# Interface edits in a nanobody against ribosomal protein L23a

Target, ribosomal protein L23a (Boreoeutheria): MKKIEDNNTLVFIVEVKANKHQIKQAVKKLYDIDVAKVNTLIRPDGEKKAYVRLTPDYDALDVANKIGII

Starting nanobody, numbered sequentially along the chain: QVQLVESGGGLVQTGGSLRLSCAASGRTSSLQLMGWFRQAPGKEREFVSSILLSLGKTFYANSVKGRFTISRDNAKNTVYLQMNSLKAEDTAVYYCAATTKLILPEDDNTSYSYWGQGTQVTVSS

The predicted pose of the binder on its target:
């Protein structure tokens, strides 16, 4: 399961009902990082993935190591 | 696939202390948040506290700040709630909750995926 994608992006599993604004809020609240953009995808199994692009002042790999998701 | 078991509830006098425990078993490696909700008779279940398991960052409802402390023991997959300066209004069934998903920690109780059976806390004067 990939937790990091190209373009400075982290991947999370989220609630299906969660909208992009709520996802940005949750990321900021939990991890204190700035989000540039959120894209979402609902998988065939019904789970929702959020692709969270960080602002340029963050490096996705460094953040992922720091917050323990890799 | 995750089971949560609470313990440590009981009867205590106003001003007293109790420590609740919640042991997680099963596929616990993907859990992101664990925490506590409570429900008093005739009231809706409300958020008490949670902890972000990866970083140890803690979150509290305003009504318990300064009195309750949440902590974790990663080796035991266990979360604790130390409840000090207990008041009559703290009387409730306390439920452990956990999720693998990115959510706001104080989100409504439908956002947490796993729940324990609850442990009764009764504070008498």
């Amino acid at each position: 399961m990939k937790k990091i994608e190209d373009n400075n992006t982290l991947v999370f599993i989220v609630e299906v009902k969660a909208n992009k604004h709520q996802i940005k809020q949750a990321v900021k609240k939990l991890y204190d990082i700035d989000v540039a953009k959120v894209n979402t995808l609902i998988r065939p199994d019904g789970e929702k993935k959020a692709y969270v692009r960080l602002t340029p002042d963050y490096d996705a790999l460094d953040v992922a190591n720091k917050i323990g998701i890799i | 696939q995750v089971q949560l078991v609470e313990s440590g509830g009981g009867l205590v006098q106003t001003g007293g202390s109790l420590r609740l425990s919640c042991a997680a078993s099963g596929r616990t490696s993907s859990l992101q948040l664990m925490g506590w909700f409570r429900q008093a008779p005739g009231k809706e279940r409300e958020f008490v506290s949670s902890i972000l398991l990866s970083l140890g960052k803690t979150f509290y409802a305003n009504s318990v700040k300064g009195r309750f402390t949440i902590s974790r023991d990663n080796a035991k997959n266990t979360v604790y709630l130390q409840m000090n300066s207990l008041k009559a209004e703290d009387t409730a069934v306390y439920y452990c909750a956990a999720t693998t998903k990115l959510i706001l920690p104080e989100d409504d109780n439908t956002s947490y995926s796993y729940w324990g059976q609850g442990t009764q806390v009764t504070v008498s004067s």

All structures and binding outcomes here were predicted by computer modelling, not measured.

## 1. Leu55Gln/Phe59Leu/Leu104Glu

In the starting design, the first template, Leu55 of CDR2 lay against target Tyr31 and Ile67, and Phe59 against target Lys29 and Leu30. Leu104 of CDR3 covered Gln25, Ala26 and Lys29 on a target helix. Predicted affinity decreased sharply, and the mutant could not be placed reliably on the target. Two polar substitutions and the loss of an aromatic ring probably removed too much hydrophobic surface.

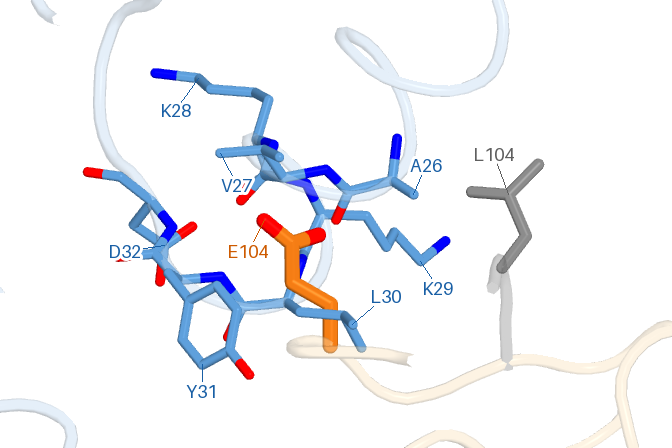
Leu104Glu overlaid on the template's pose near target Ala26 to Asp32, with the old side chain gray, the new one orange and target residues blue. The close-ups each come from a single predicted structure, whose polar contacts are dashed; some don't hold up in repeat predictions, and the text doesn't count them.

## 2. Phe59Ile/Leu102Ala/Leu104Val

Alongside the helix contacts Phe59 and Leu104, this mutant changed Leu102, which sat among target Phe12, Val14, Ala26, Val27 and Leu30 and made a backbone hydrogen bond to target Ile13. The edits were expected to reduce affinity greatly, and no dependable complex emerged. Alanine can keep a backbone bond but would probably leave this hydrophobic pocket underfilled.

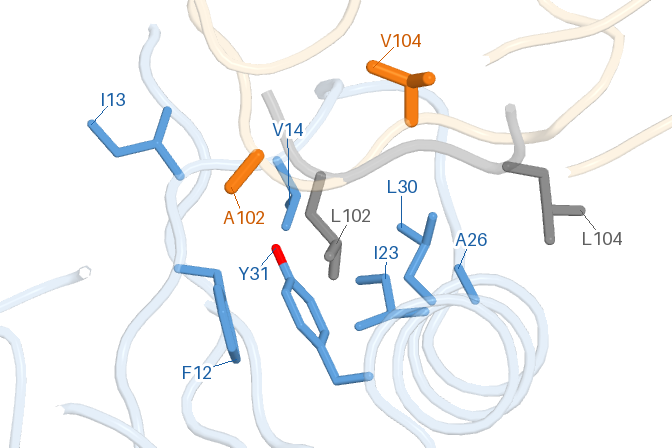
Leu102Ala/Leu104Val with target Phe12, Val14, Ala26 and Leu30.

## 3. Leu52Phe/Phe59Glu/Leu102Tyr

Binder Leu52 rested on target Leu30 and Tyr31, Phe59 shared the Leu30 contact, and Leu102 occupied the pocket. A large decrease in predicted affinity followed, leaving the binding mode uncertain. The larger rings may have crowded sites suited to leucine, while glutamate would bring charge to a nonpolar contact.

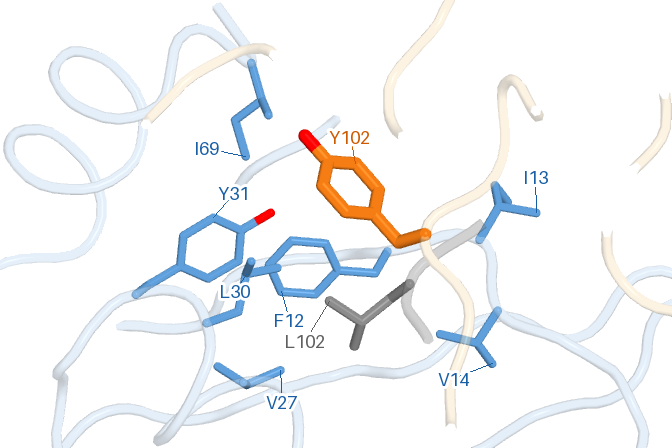
Leu102Tyr with target Phe12, Val14, Val27 and Leu30.

## 4. Leu52Arg/Leu55Ala/Pro105Val

Binder Leu52 and Leu55 both touched target Tyr31, and Pro105 lay against target Lys29 and Leu30. Predicted affinity decreased steeply, with no trustworthy pose. Arginine and alanine plausibly disrupted the hydrophobic cover around the tyrosine, and losing proline may have loosened CDR3.

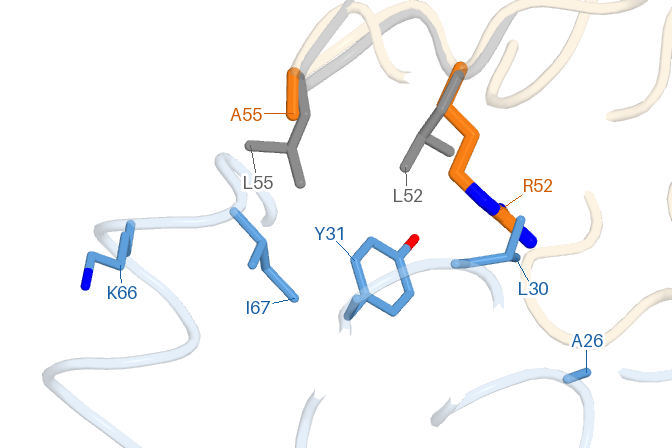
Leu52Arg/Leu55Ala overlaid on the template's pose near target Leu30, Tyr31 and Ile67.

## 5. Lys57Arg/Tyr112Gly

Binder Lys57 formed a salt bridge with target Asp32 and a hydrogen bond to the backbone of target Lys29. Tyr112 had no persistent target contact. The pair was expected to reduce affinity substantially, and the modelled complex was unreliable. The contacts did not explain this, since arginine retains lysine's positive charge.

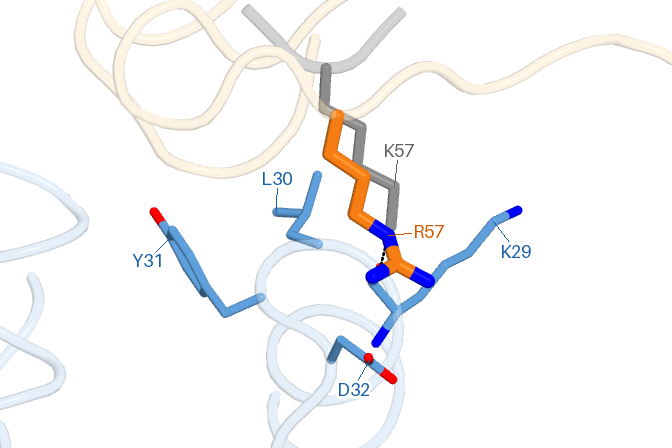
Lys57Arg with target Lys29 to Asp32.

## 6. Leu33Val/Leu102Ala/Leu104Ile

Leu33 of CDR1 touched target Leu30, while binder Leu102 filled the pocket and Leu104 lay along the helix. Predicted affinity decreased markedly, and new contacts could not be assigned. An underfilled pocket was again a plausible cause, although the two β-branched replacements could also have fitted poorly.

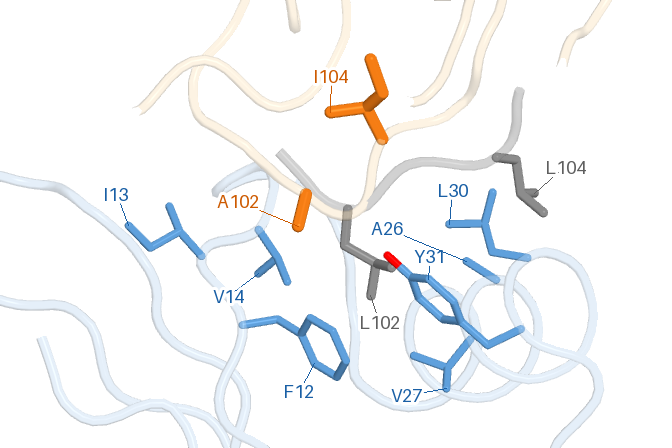
Leu102Ala/Leu104Ile with target Phe12, Val14, Ala26 and Leu30.

## 7. Phe59Pro/Ile103Ser/Leu104Arg

Binder Phe59 and Leu104 both lay against target Lys29, whereas Ile103 only grazed target Glu15, Ala26 and Leu30. The mutant showed a large decrease in predicted affinity and had no well-defined pose. Proline may have distorted the CDR2 backbone, and arginine could have been repelled by the target lysine.

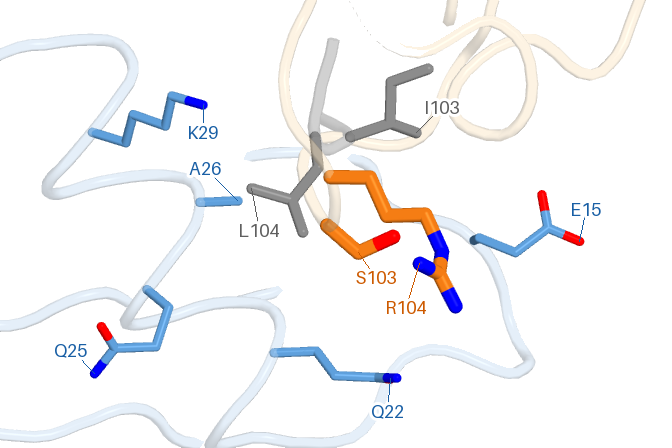
Ile103Ser/Leu104Arg with target Glu15, Gln25, Ala26 and Lys29.

## 8. Gln32Leu/Leu55Met/Lys57Arg

Binder Gln32 hydrogen-bonded to target Tyr31, Leu55 touched target Tyr31 and Ile67, and Lys57 engaged target Asp32 and the Lys29 backbone. Predicted affinity increased, and this mutant became the template.

Binder Leu32 only brushed target Leu30 and Tyr31, while Met55 kept both of leucine's partners. Arg57 exchanged lysine's contacts for packing against target Leu30 and a hydrogen bond to its backbone, and binder Ser54 gained contact with target Gly68. Better packing may have outweighed the lost polar bonds, although no edit was isolated. Lys57Arg had also appeared in mutant 5, so the accompanying edits evidently mattered.

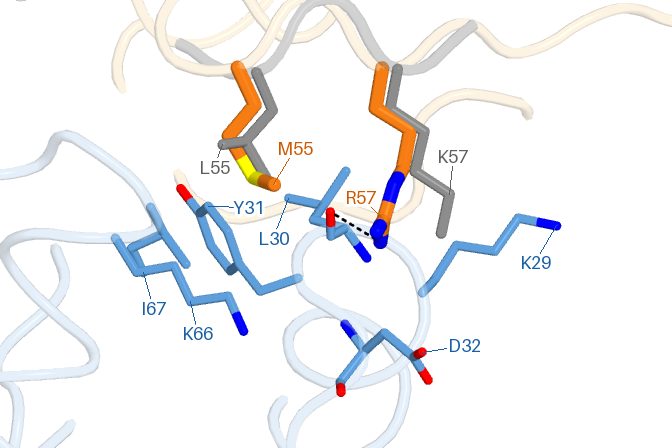
Leu55Met/Lys57Arg with target Leu30, Tyr31, Asp32 and Ile67.

## 9. Phe59Asp/Leu102Tyr/Glu106Trp

Binder Glu106 formed a salt bridge with target Lys29, Phe59 covered target Lys29 and Leu30, and Leu102 sat in the pocket. These edits were expected to reduce affinity severely and gave no credible pose. As in mutant 3, an acid at position 59 and a bulky tyrosine at 102 probably suited their sites poorly, and tryptophan could not preserve the salt bridge.

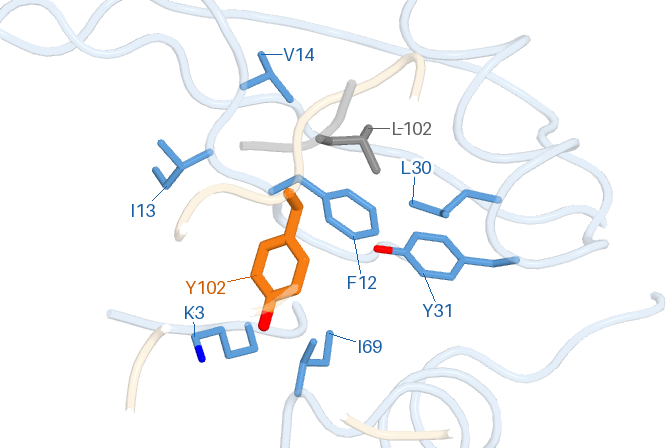
Leu102Tyr with target Phe12, Ile13, Val14 and Leu30.

## 10. Lys101Leu/Ile103Leu/Asp108Met

Binder Lys101 ran along target Ile13, Val14 and Glu15, forming a salt bridge with the last. Ile103 touched the target lightly, and Asp108 made no lasting contact. Predicted affinity was essentially unchanged, and the template was retained.

Leu101 kept the same packing partners without the salt bridge, suggesting that lysine's aliphatic stem mattered more than its charge. Leu103 remained marginal, Met108 stayed off the interface, and binder Leu102 lost contact with target Leu30.

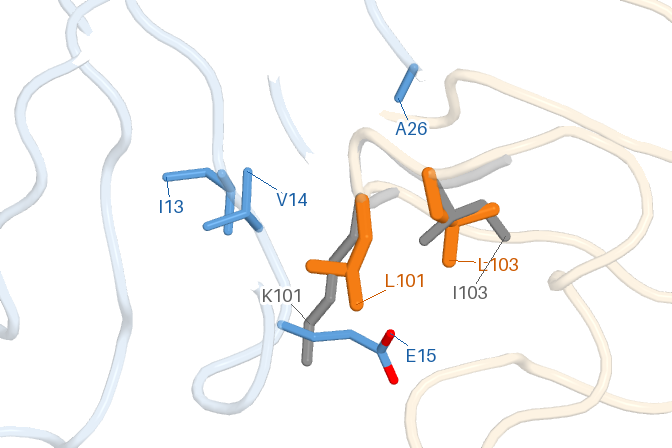
Lys101Leu/Ile103Leu with target Ile13, Val14, Glu15 and Ala26.

## 11. Leu104Phe/Pro105Ala

Binder Leu104 contacted target Gln25, Ala26 and Lys29, and Pro105 contacted target Lys29 and Leu30. Predicted affinity decreased sharply.

Phe104 kept target Ala26 but otherwise shifted to target Glu15, Ala18, Gln22 and Ile23, while Ala105 made no stable contact. Binder Leu33 lost target Leu30 and Phe59 lost target Lys29, although Arg57 gained a hydrogen bond to that lysine's backbone. The ring's new contacts apparently did not compensate for poorer packing around the end of the helix.

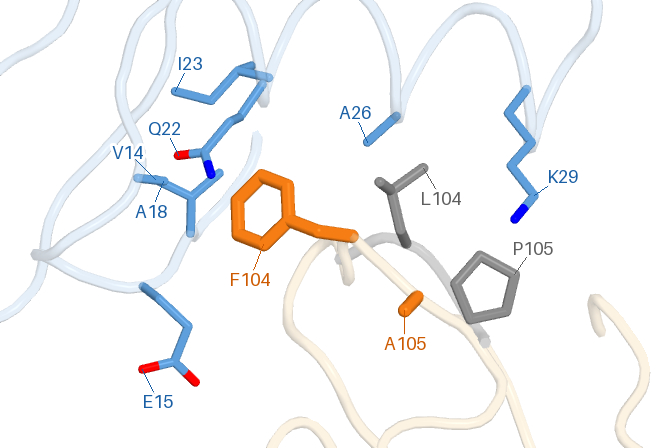
Leu104Phe/Pro105Ala with target Ala18, Gln22, Ile23, Ala26 and Lys29.

## 12. Thr100Ser/Tyr112Gly

Neither Thr100 nor Tyr112, both in CDR3, touched the target consistently. The pair was expected to enhance affinity and was carried into the template.

Ser100 lightly touched target Ile13, and Gly112 grazed target Glu15. Binder Leu102 also reached target Ile23, and Asn109 gained a hydrogen bond to target Glu15. Smaller side chains may have let the loop settle differently. The template now held both edits of mutant 5, suggesting that their effect depended on the surrounding sequence.

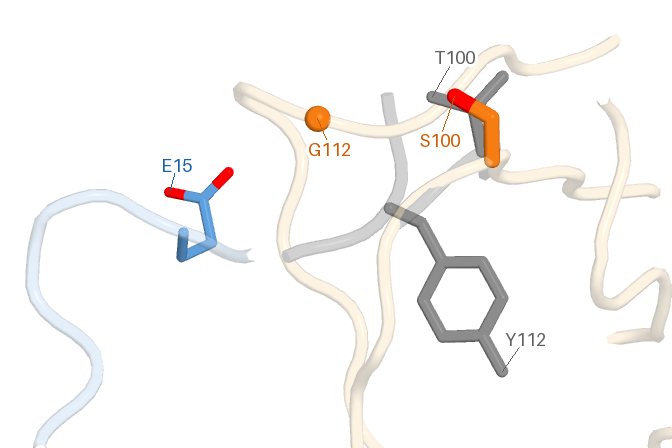
Thr100Ser/Tyr112Gly with target Glu15.

## 13. Leu52Ile/Phe59Val/Ile103Tyr

Binder Leu52 and Phe59 together covered target Lys29 to Tyr31, and Ile103 skimmed target Ala26 and Leu30. Predicted affinity decreased greatly, and the mutant's placement was uncertain. Positions 52 and 59 stayed hydrophobic, so shape and reach may matter there, though the bulk of Tyr103 could equally have contributed.

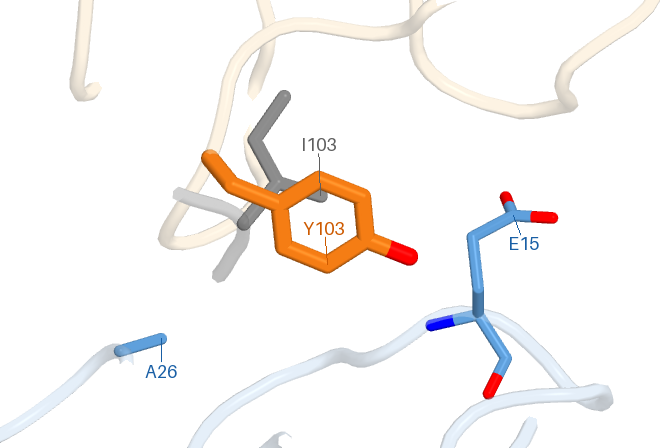
Ile103Tyr overlaid on the template's pose near target Glu15 and Ala26.

## 14. Leu32Asn/Arg57Ile

Binder Leu32 made glancing contact with target Leu30 and Tyr31, and Arg57 hydrogen-bonded to the backbone of target Leu30. The edits were expected to reduce affinity strongly, and no reliable structure resulted. Isoleucine's side chain cannot donate that hydrogen bond, a plausible cause that could not be separated from the effect of Asn32.

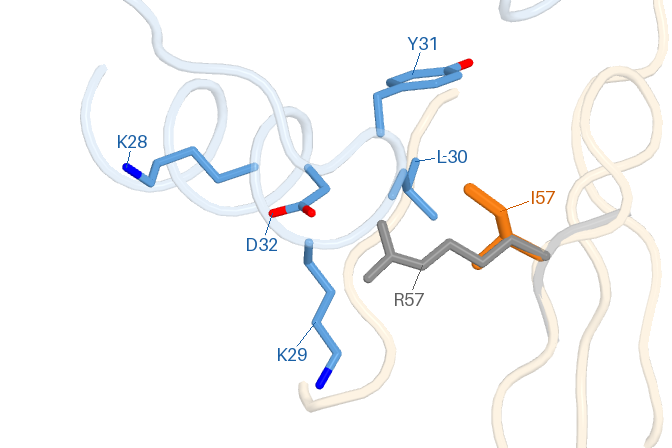
Arg57Ile overlaid on the template's pose near target Lys28 to Asp32.

## 15. Ser100Asp/Asp108Met/Ser111Pro

Binder Ser100 and Ser111 lightly touched target Ile13 and Glu15, respectively, and Asp108 had no regular target partner. Predicted affinity increased, and all three edits joined the template.

Asp100 still grazed target Ile13, while Met108 and Pro111 made no sustained contact. Target Glu15 gained a hydrogen bond from binder Thr110 but lost its bond to Asn109 and its salt bridge with Lys101. Binder Leu102 also lost target Ile23. These exchanges did not clearly explain the gain, although proline may have stiffened CDR3 in a favorable shape.

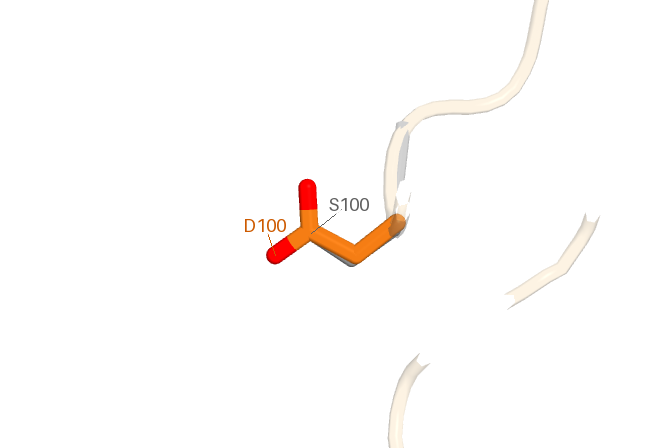
Close-up of Ser100Asp in the binder.

## 16. Ile103Gly/Leu104Gly/Pro111Ser

Binder Ile103 brushed target Glu15, Ala26 and Leu30, Leu104 rested on target Gln25 and Lys29, and Pro111 lay off the interface. Predicted affinity decreased, so the template was kept.

Both glycines made only faint contact. Ser111 hydrogen-bonded to target Glu15, binder Thr110 packed against the same residue, and Leu102 regained target Leu30. Lost helix packing and a more flexible loop probably outweighed these additions.

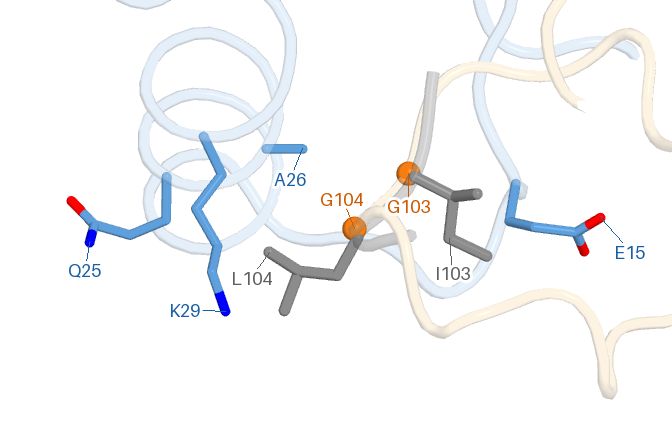
Ile103Gly/Leu104Gly with target Glu15, Gln25, Ala26 and Lys29.

## Final design and target preferences

Mutant 15 was the best design, with much higher predicted affinity than the start. It carried Gln32Leu/Leu55Met/Lys57Arg/Thr100Asp/Asp108Met/Ser111Pro/Tyr112Gly, and its interface was modelled with confidence.

Final sequence: QVQLVESGGGLVQTGGSLRLSCAASGRTSSLLLMGWFRQAPGKEREFVSSILLSMGRTFYANSVKGRFTISRDNAKNTVYLQMNSLKAEDTAVYYCAATDKLILPEDMNTPGSYWGQGTQVTVSS

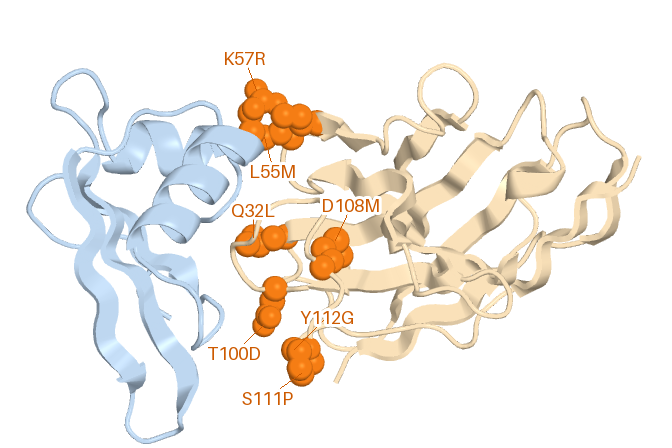
The final complex, with the target pale blue, the binder pale orange and side chains that differ from the start as orange spheres.

The predictions favored hydrophobic cover over target Lys29, Leu30 and Tyr31, supplied by binder Leu33, Leu52, Met55, Phe59, Leu104 and Pro105. They also favored a leucine at binder position 102, in the pocket lined by target Phe12, Val14, Ala26 and Val27, with its backbone bonded to target Ile13. Hydrogen-bond donors bordered this core: binder Ser54 and Arg57 reached the backbones of target Ile67 and Leu30, and Thr110 reached target Glu15. Position 101 accepted lysine or leucine, and neither original salt bridge was needed in the final model.

Gains came with edits at the rim of the interface and in CDR3 residues with little target contact. Every mutant that replaced binder Leu52, Phe59, Leu102, Leu104 or Pro105 decreased predicted affinity, although none of these residues was changed alone. The predictions therefore favored preserving their size and nonpolar character, and avoiding charge, truncation or extra bulk at those positions.